How does a small helical protein grip a site that is part greasy loop and part polar strand? On polyketide cyclase from Rhodococcus, aromatic rings, prolines and methionines call for nonpolar cover, while a neighbouring run of serine and threonines calls for hydrogen bonds. Our binder has 93 residues with which to supply both. Every structure and outcome here is computed rather than measured, and real binding may differ.

The target: MRAEREIEASADEVWNVLVDRESYPRWNPFVVSSTGPLTEGATITNVLSDTKGSTTTFTPTVLTVSKNREFRWKGKFWITGVFDGEHFFTIDPSGPGRVRLVQEEHFRGLAVPPMRSMLRKDTLAQFRAMNDALAHEVRVRSESATIVSEEN

The starting binder: SQDEEDIRYIRYLILAARLFAADIDGYLYRRRNLGDGKTPEGKPERQNLRNFARMFLRMLKMWLPKAKKIHAEDARQLERLIRRFERYLRELQ

Folding the sequences together gives this model.
Amino acid sequence: MRAEREIEASADEVWNVLVDRESYPRWNPFVVSSTGPLTEGATITNVLSDTKGSTTTFTPTVLTVSKNREFRWKGKFWITGVFDGEHFFTIDPSGPGRVRLVQEEHFRGLAVPPMRSMLRKDTLAQFRAMNDALAHEVRVRSESATIVSEEN
Amino acid sequence: SQDEEDIRYIRYLILAARLFAADIDGYLYRRRNLGDGKTPEGKPERQNLRNFARMFLRMLKMWLPKAKKIHAEDARQLERLIRRFERYLRELQ
Repeated sequence: MRAEREIEASADEVWNVLVDRESYPRWNPFVVSSTGPLTEGATITNVLSDTKGSTTTFTPTVLTVSKNREFRWKGKFWITGVFDGEHFFTIDPSGPGRVRLVQEEHFRGLAVPPMRSMLRKDTLAQFRAMNDALAHEVRVRSESATIVSEEN
Repeated sequence: SQDEEDIRYIRYLILAARLFAADIDGYLYRRRNLGDGKTPEGKPERQNLRNFARMFLRMLKMWLPKAKKIHAEDARQLERLIRRFERYLRELQ
């Protein structure tokens, strides 16, 4: 399951919002909390929200933290081999002053085939909501920085 | 065939739902007899179980009409699981 968003910003600007997990409760409609060490091999705690505000808590393992390029984690949703997944973000240059943010999940396990259409629908809605909110947060931070610079 | 693939998916769903039901039963036993579900440490577990139980209930209901057309015994298993998960959702409130 994959959602893309073009963002008029540098990879660094998008990355800085993506990894600023302390700010997630303020702007992120999907990953409402993410805590724990942002280091490869570490366990983090992610709290995910559905569109009705109901939350589910997961403790995945961080696989990749590649500055300005990729943030990835992997873990079970319930039982490994029955229902698990790998979640990642990539930031790809797509033109001058513009990047493509990709959010993607690969669901795996015995329970996935009978649930695939439901998983796709629910997942894409939340990925788009987060991508849009992240793009908005990047724009807000850029506008605030411009105002401060012009005053000084 | 499509029917053979659909029967396979229905049976995967039945198996997965039964495995998950065992986890719910274990949680409810601990809550009733040990008080675990009333502590701050038990709150995320209850919320996760409730959300996954809703997901399974949606999937069981989605596959039931197809099962009724192609395999009556699998359809009866789905109906029993639907009633079981409806009870779980009331208990996980």

Binder helix 1 lies against target loops bearing W78, L110, P113 and P114. Helix 2 bonds to the target strand from S54 to T57 and reaches across to F83, M115, M118 and D122. Each mutant is made from, and compared with, the parent, meaning the best binder so far. Mutations always refer to the binder.

In which direction do L15→M and L19→W push binding?

Prediction: Sharply downward. In the parent, L15 rests on target L110 and L19 on target W78. The mutant cannot be placed reliably on the target. A bulky indole may crowd W78, but the two mutations cannot be judged separately.

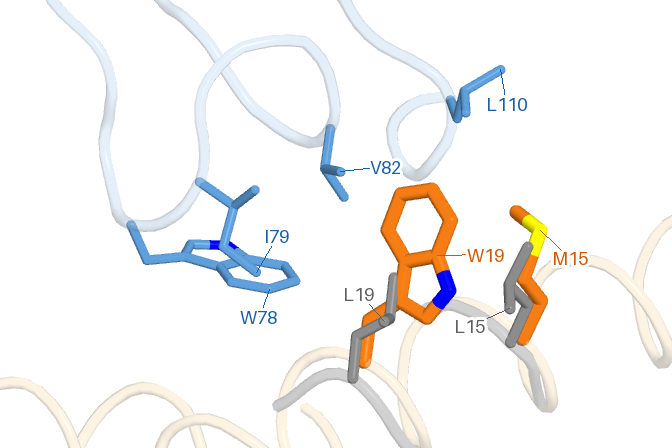
L19→W and L15→M near target W78, I79, V82 and L110, with old side chains gray, new ones orange and target residues blue. Here and below, any dashes link polar atoms that lie close in one sampled model; the text counts only contacts that most of the models share.

Are D23→G and N48→Q tolerated without loss of affinity?

Prediction: No, much affinity is lost. Binder D23 hydrogen-bonds to target W78, while N48 lies on target T56 and bonds to the backbone of T57. No convincing complex emerges for the mutant. Glycine removes one bonding group, and the longer glutamine may misplace the other.

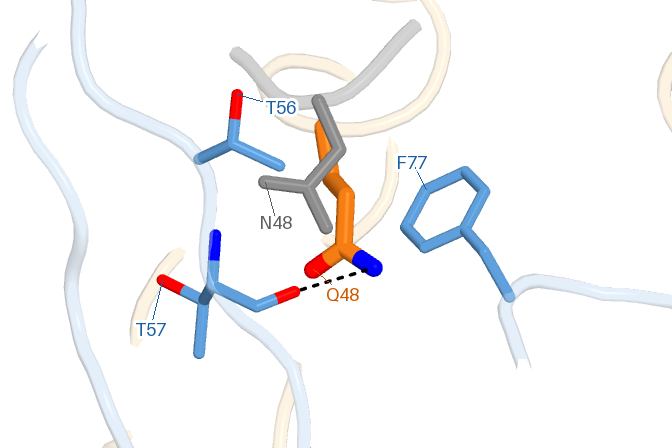
N48→Q beside target T56, T57 and F77.

Is it true that N48→S and F52→Y would leave binding unaffected?

Prediction: No, binding would drop steeply. Binder F52 normally sits among target F58, F77 and F83, where a hydroxyl could be costly to bury. Serine may also be too short to make the asparagine's backbone bond. Both ideas are inferences, since the mutant's position is uncertain.

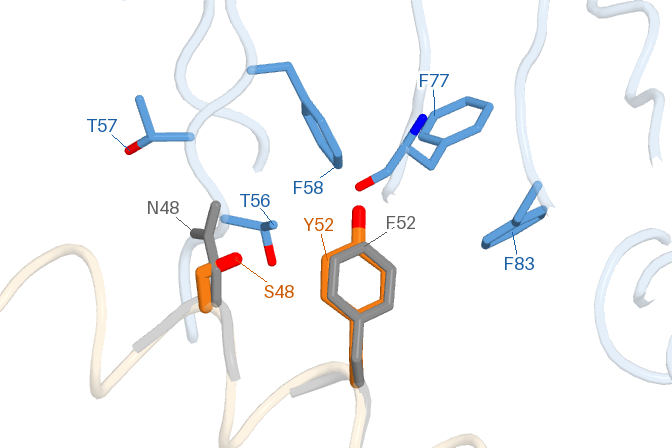
F52→Y and N48→S, overlaid on the parent's pose, with target T56, T57, F58, F77 and F83.

What happens when the binder carries F20→Y and N51→S?

Prediction: Binding probably deteriorates severely. In the parent, F20 touches target W78, and N51 hydrogen-bonds to target S54, T56 and the backbone of T55. We have no dependable picture of the mutant complex, but serine seems unlikely to span that network.

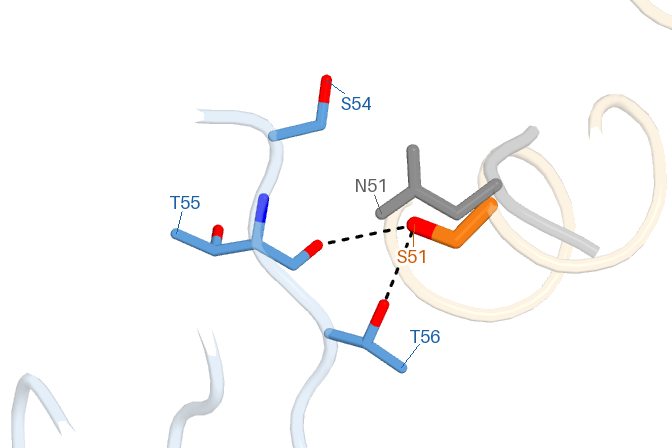
N51→S alongside target S54, T55 and T56.

Which way do Y9→V and R58→A move binding?

Prediction: Downward. Valine keeps the tyrosine's contacts with target P113 and P114. Alanine, however, gives up the salt bridge to target D122 and only grazes M118. Binder M55 also leaves target F83. These losses plausibly outweigh new packing elsewhere, such as binder A16 on target A111.

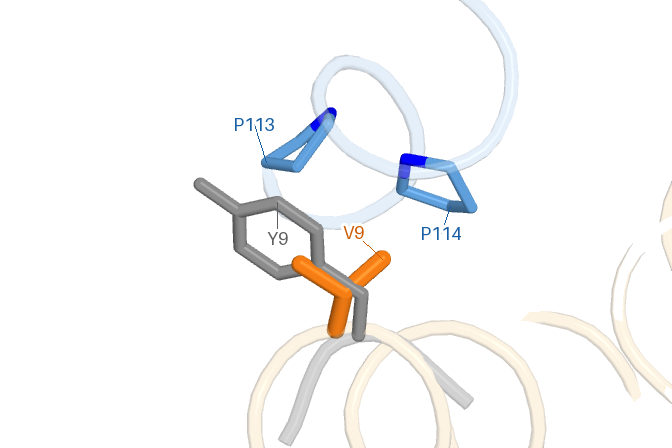
Y9→V next to target P113 and P114.

Can the binder take Y9→I and F20→N without losing affinity?

Prediction: No, affinity falls. Isoleucine still covers both target prolines, but asparagine finds no stable partner where phenylalanine met target W78. Binder D23 stops packing on that ring too, although F52 shifts onto it from target F58. Position 20 appears to need a nonpolar side chain.

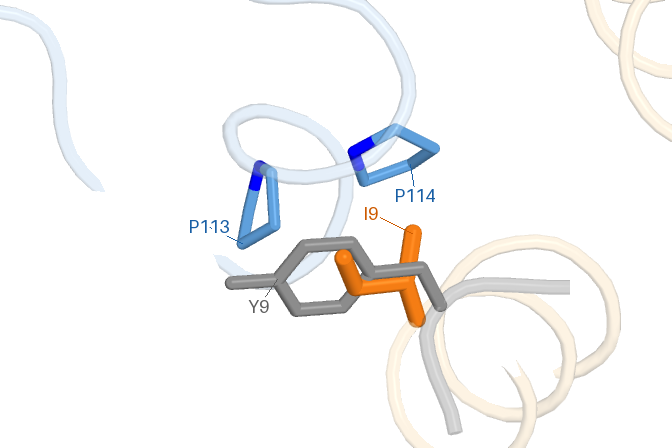
Y9→I with target P113 and P114.

Would L15→Y and N48→K leave binding as it is?

Prediction: No, it would fall a long way. The parent's contacts with target L110, T56 and T57 give way to a poorly defined complex. Long, charged lysine is probably a bad substitute for a compact amide against the strand, though the tyrosine may contribute.

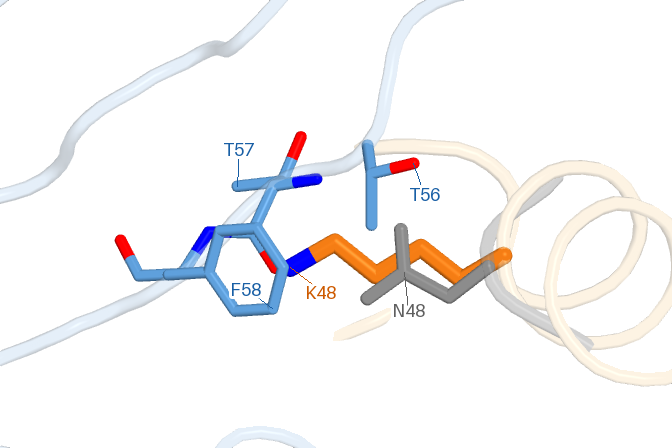
N48→K, superimposed on the parent's pose, near target T56, T57 and F58.

What becomes of binding with L15→I and F20→M?

Prediction: It probably improves. The new residues keep the old partners, target L110 and W78 respectively. Around them, binder F52 and F56 now reach W78, and binder Y12 reaches target P114. Exchanging a rigid ring for a flexible chain may let the helices settle closer. Both mutations pass into the new parent.

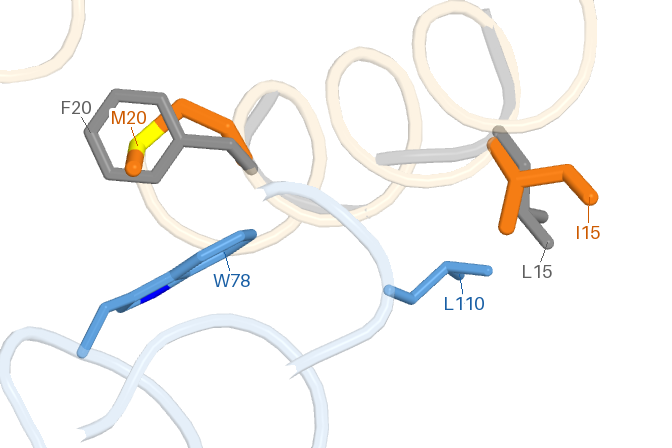
F20→M and L15→I with target W78 and L110.

In which direction do L13→A and M20→L send binding?

Prediction: Upward. Alanine still touches target P114, and leucine stays on target W78. Binder F56 gains target M115, while binder M59 trades target M118 for P114. Perhaps the smaller residue at 13 makes room around the proline, though leucine could be responsible for the gain. This mutant becomes the parent.

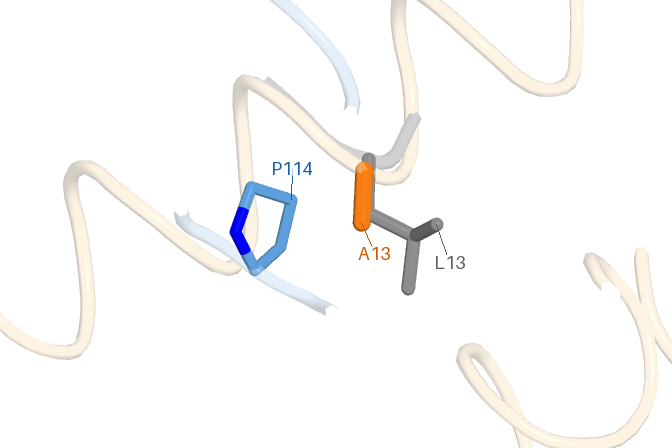
L13→A beside target P114.

Are Y12→A and R58→F accepted at no cost in affinity?

Prediction: No, affinity declines. Alanine still meets target L110 and P114, but offers less surface than tyrosine. Phenylalanine keeps target M118 yet cannot pair with the charge of D122. New contacts from binder K43 and Q47 to the target strand apparently fail to compensate.

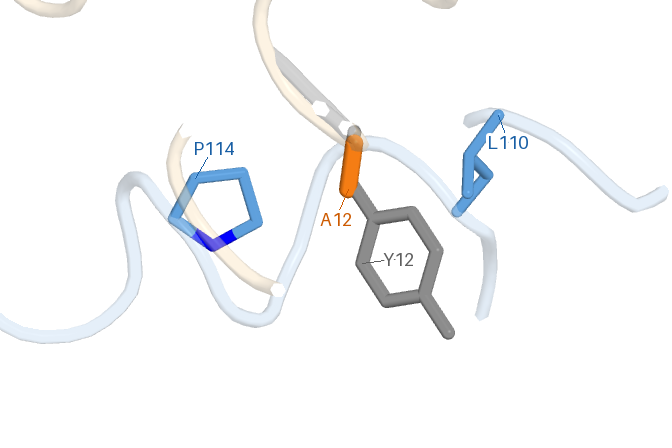
Y12→A near target L110 and P114.

Is it true that L20→I and N48→T would make no difference?

Prediction: No, binding would drop greatly. Isoleucine remains on target W78, but threonine loses the asparagine's hold on target T56 and T57. Binder P44 also leaves T57, and binder F56 leaves W78. Every replacement of N48 so far accompanies a large predicted loss, which implicates this residue even though it never changes alone.

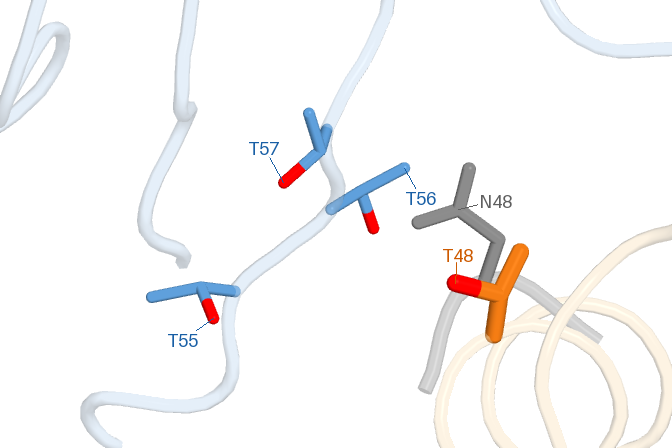
N48→T alongside target T55, T56 and T57.

How does binding respond to L20→V and Q47→H?

Prediction: It probably weakens. Valine still touches target W78, while histidine loses the glutamine's faint contact with target T55. Binder L19 slides from W78 to target V82, and binder M55 parts from target M118. Despite some new contacts along helix 1, the shorter valine may support the packing around W78 less well.

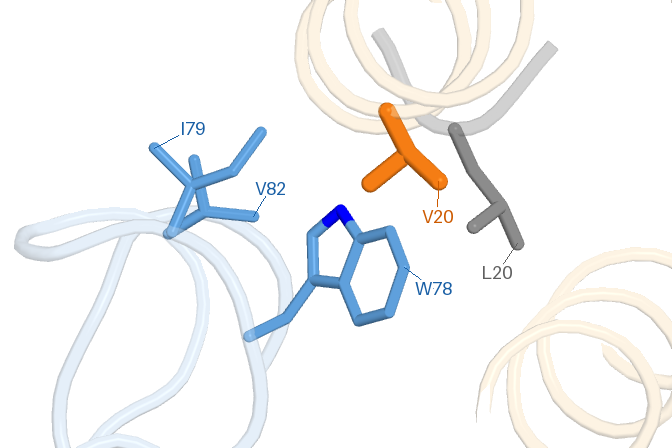
L20→V with target W78, I79 and V82.

Where do F52→I and R58→S take binding?

Prediction: Downward. Binder F52 touches target F77, W78 and F83, whereas isoleucine reaches only W78. Serine forfeits the salt bridge to target D122 and scarcely meets M118, which binder M55 also loses. Either the missing ring or the missing arginine could explain the result.

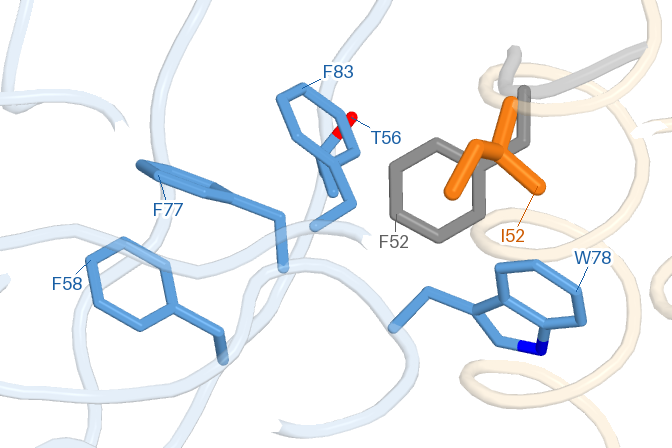
F52→I among target T56, F58, F77, W78 and F83.

Are Y9→L and P44→T tolerated with affinity intact?

Prediction: Yes, and affinity even improves. Leucine takes over on target P113 and P114, and threonine on target T57, while binder I15 loses target L110. These contacts do not explain the gain. Removing a proline may ease helix 2, but that is conjecture. Both mutations are kept.

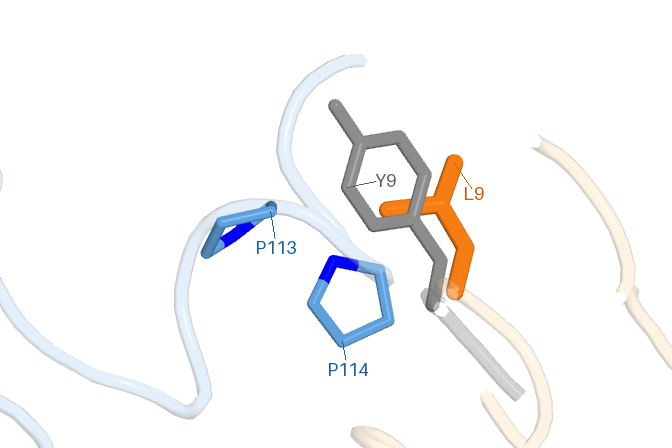
Y9→L against target P113 and P114.

Would binding be indifferent to Y12→I and L20→W?

Prediction: No, it would drop. Isoleucine preserves the contacts with target L110 and P114, but the new tryptophan makes no lasting contact where leucine met target W78. Binder F52 also swings from W78 to target F58. The indole seems too large to fit this part of the interface.

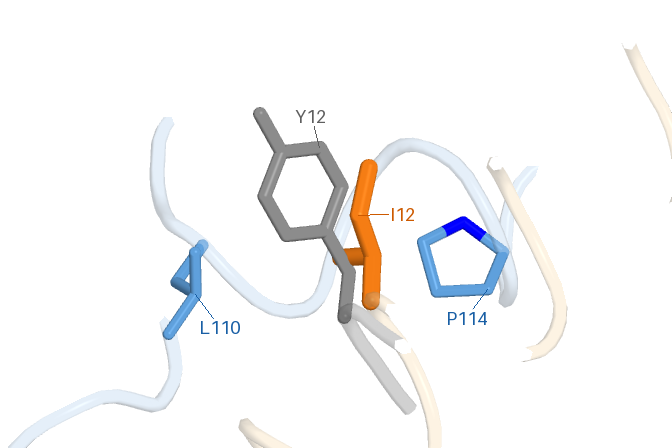
Y12→I beside target L110 and P114.

The best design overall therefore carries Y9→L, L13→A, L15→I, F20→L and P44→T. It is predicted to bind far better than the starting binder, through a confidently modelled interface.

Its sequence: SQDEEDIRLIRYAIIAARLLAADIDGYLYRRRNLGDGKTPEGKTERQNLRNFARMFLRMLKMWLPKAKKIHAEDARQLERLIRRFERYLRELQ

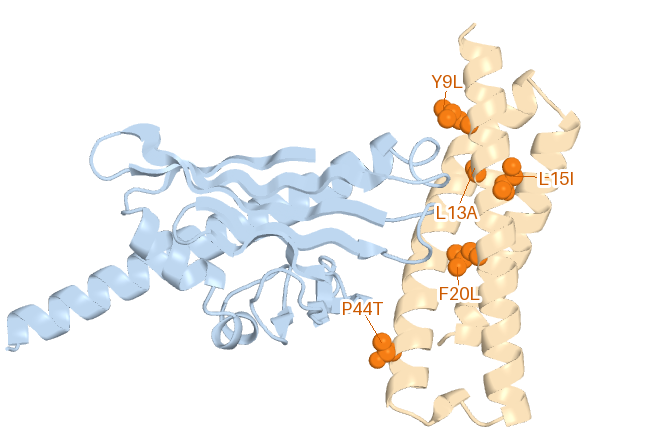
The final complex, with the target pale blue, the binder pale orange and side chains that differ from the start as orange spheres.

So what does this target want from a binder? Because the mutations come in pairs, any preference at a single position is an inference. Along the target strand, the predictions favor asparagines at binder positions 48 and 51, whose short amides bond to the backbone. Around target W78, they favor binder L19, the hydrogen bond from D23, and a medium-sized nonpolar residue at 20, with leucine in the best design and methionine also serving. Binder F52 and F56 complete that aromatic patch.

Over the target's proline loop, the predictions favor binder L9, Y12 and a small A13, with W63 bonding to the backbone of target P114. Binder M55 and M59 cover the target methionines, and binder R58 supplies both a long chain for target M118 and a charge for D122. The changes to avoid, on this computed evidence, are replacing either strand-binding asparagine, stripping away D23 or R58, exchanging the rings at 12 or 52, enlarging L19, and putting a polar, beta-branched or bulky aromatic side chain at 20.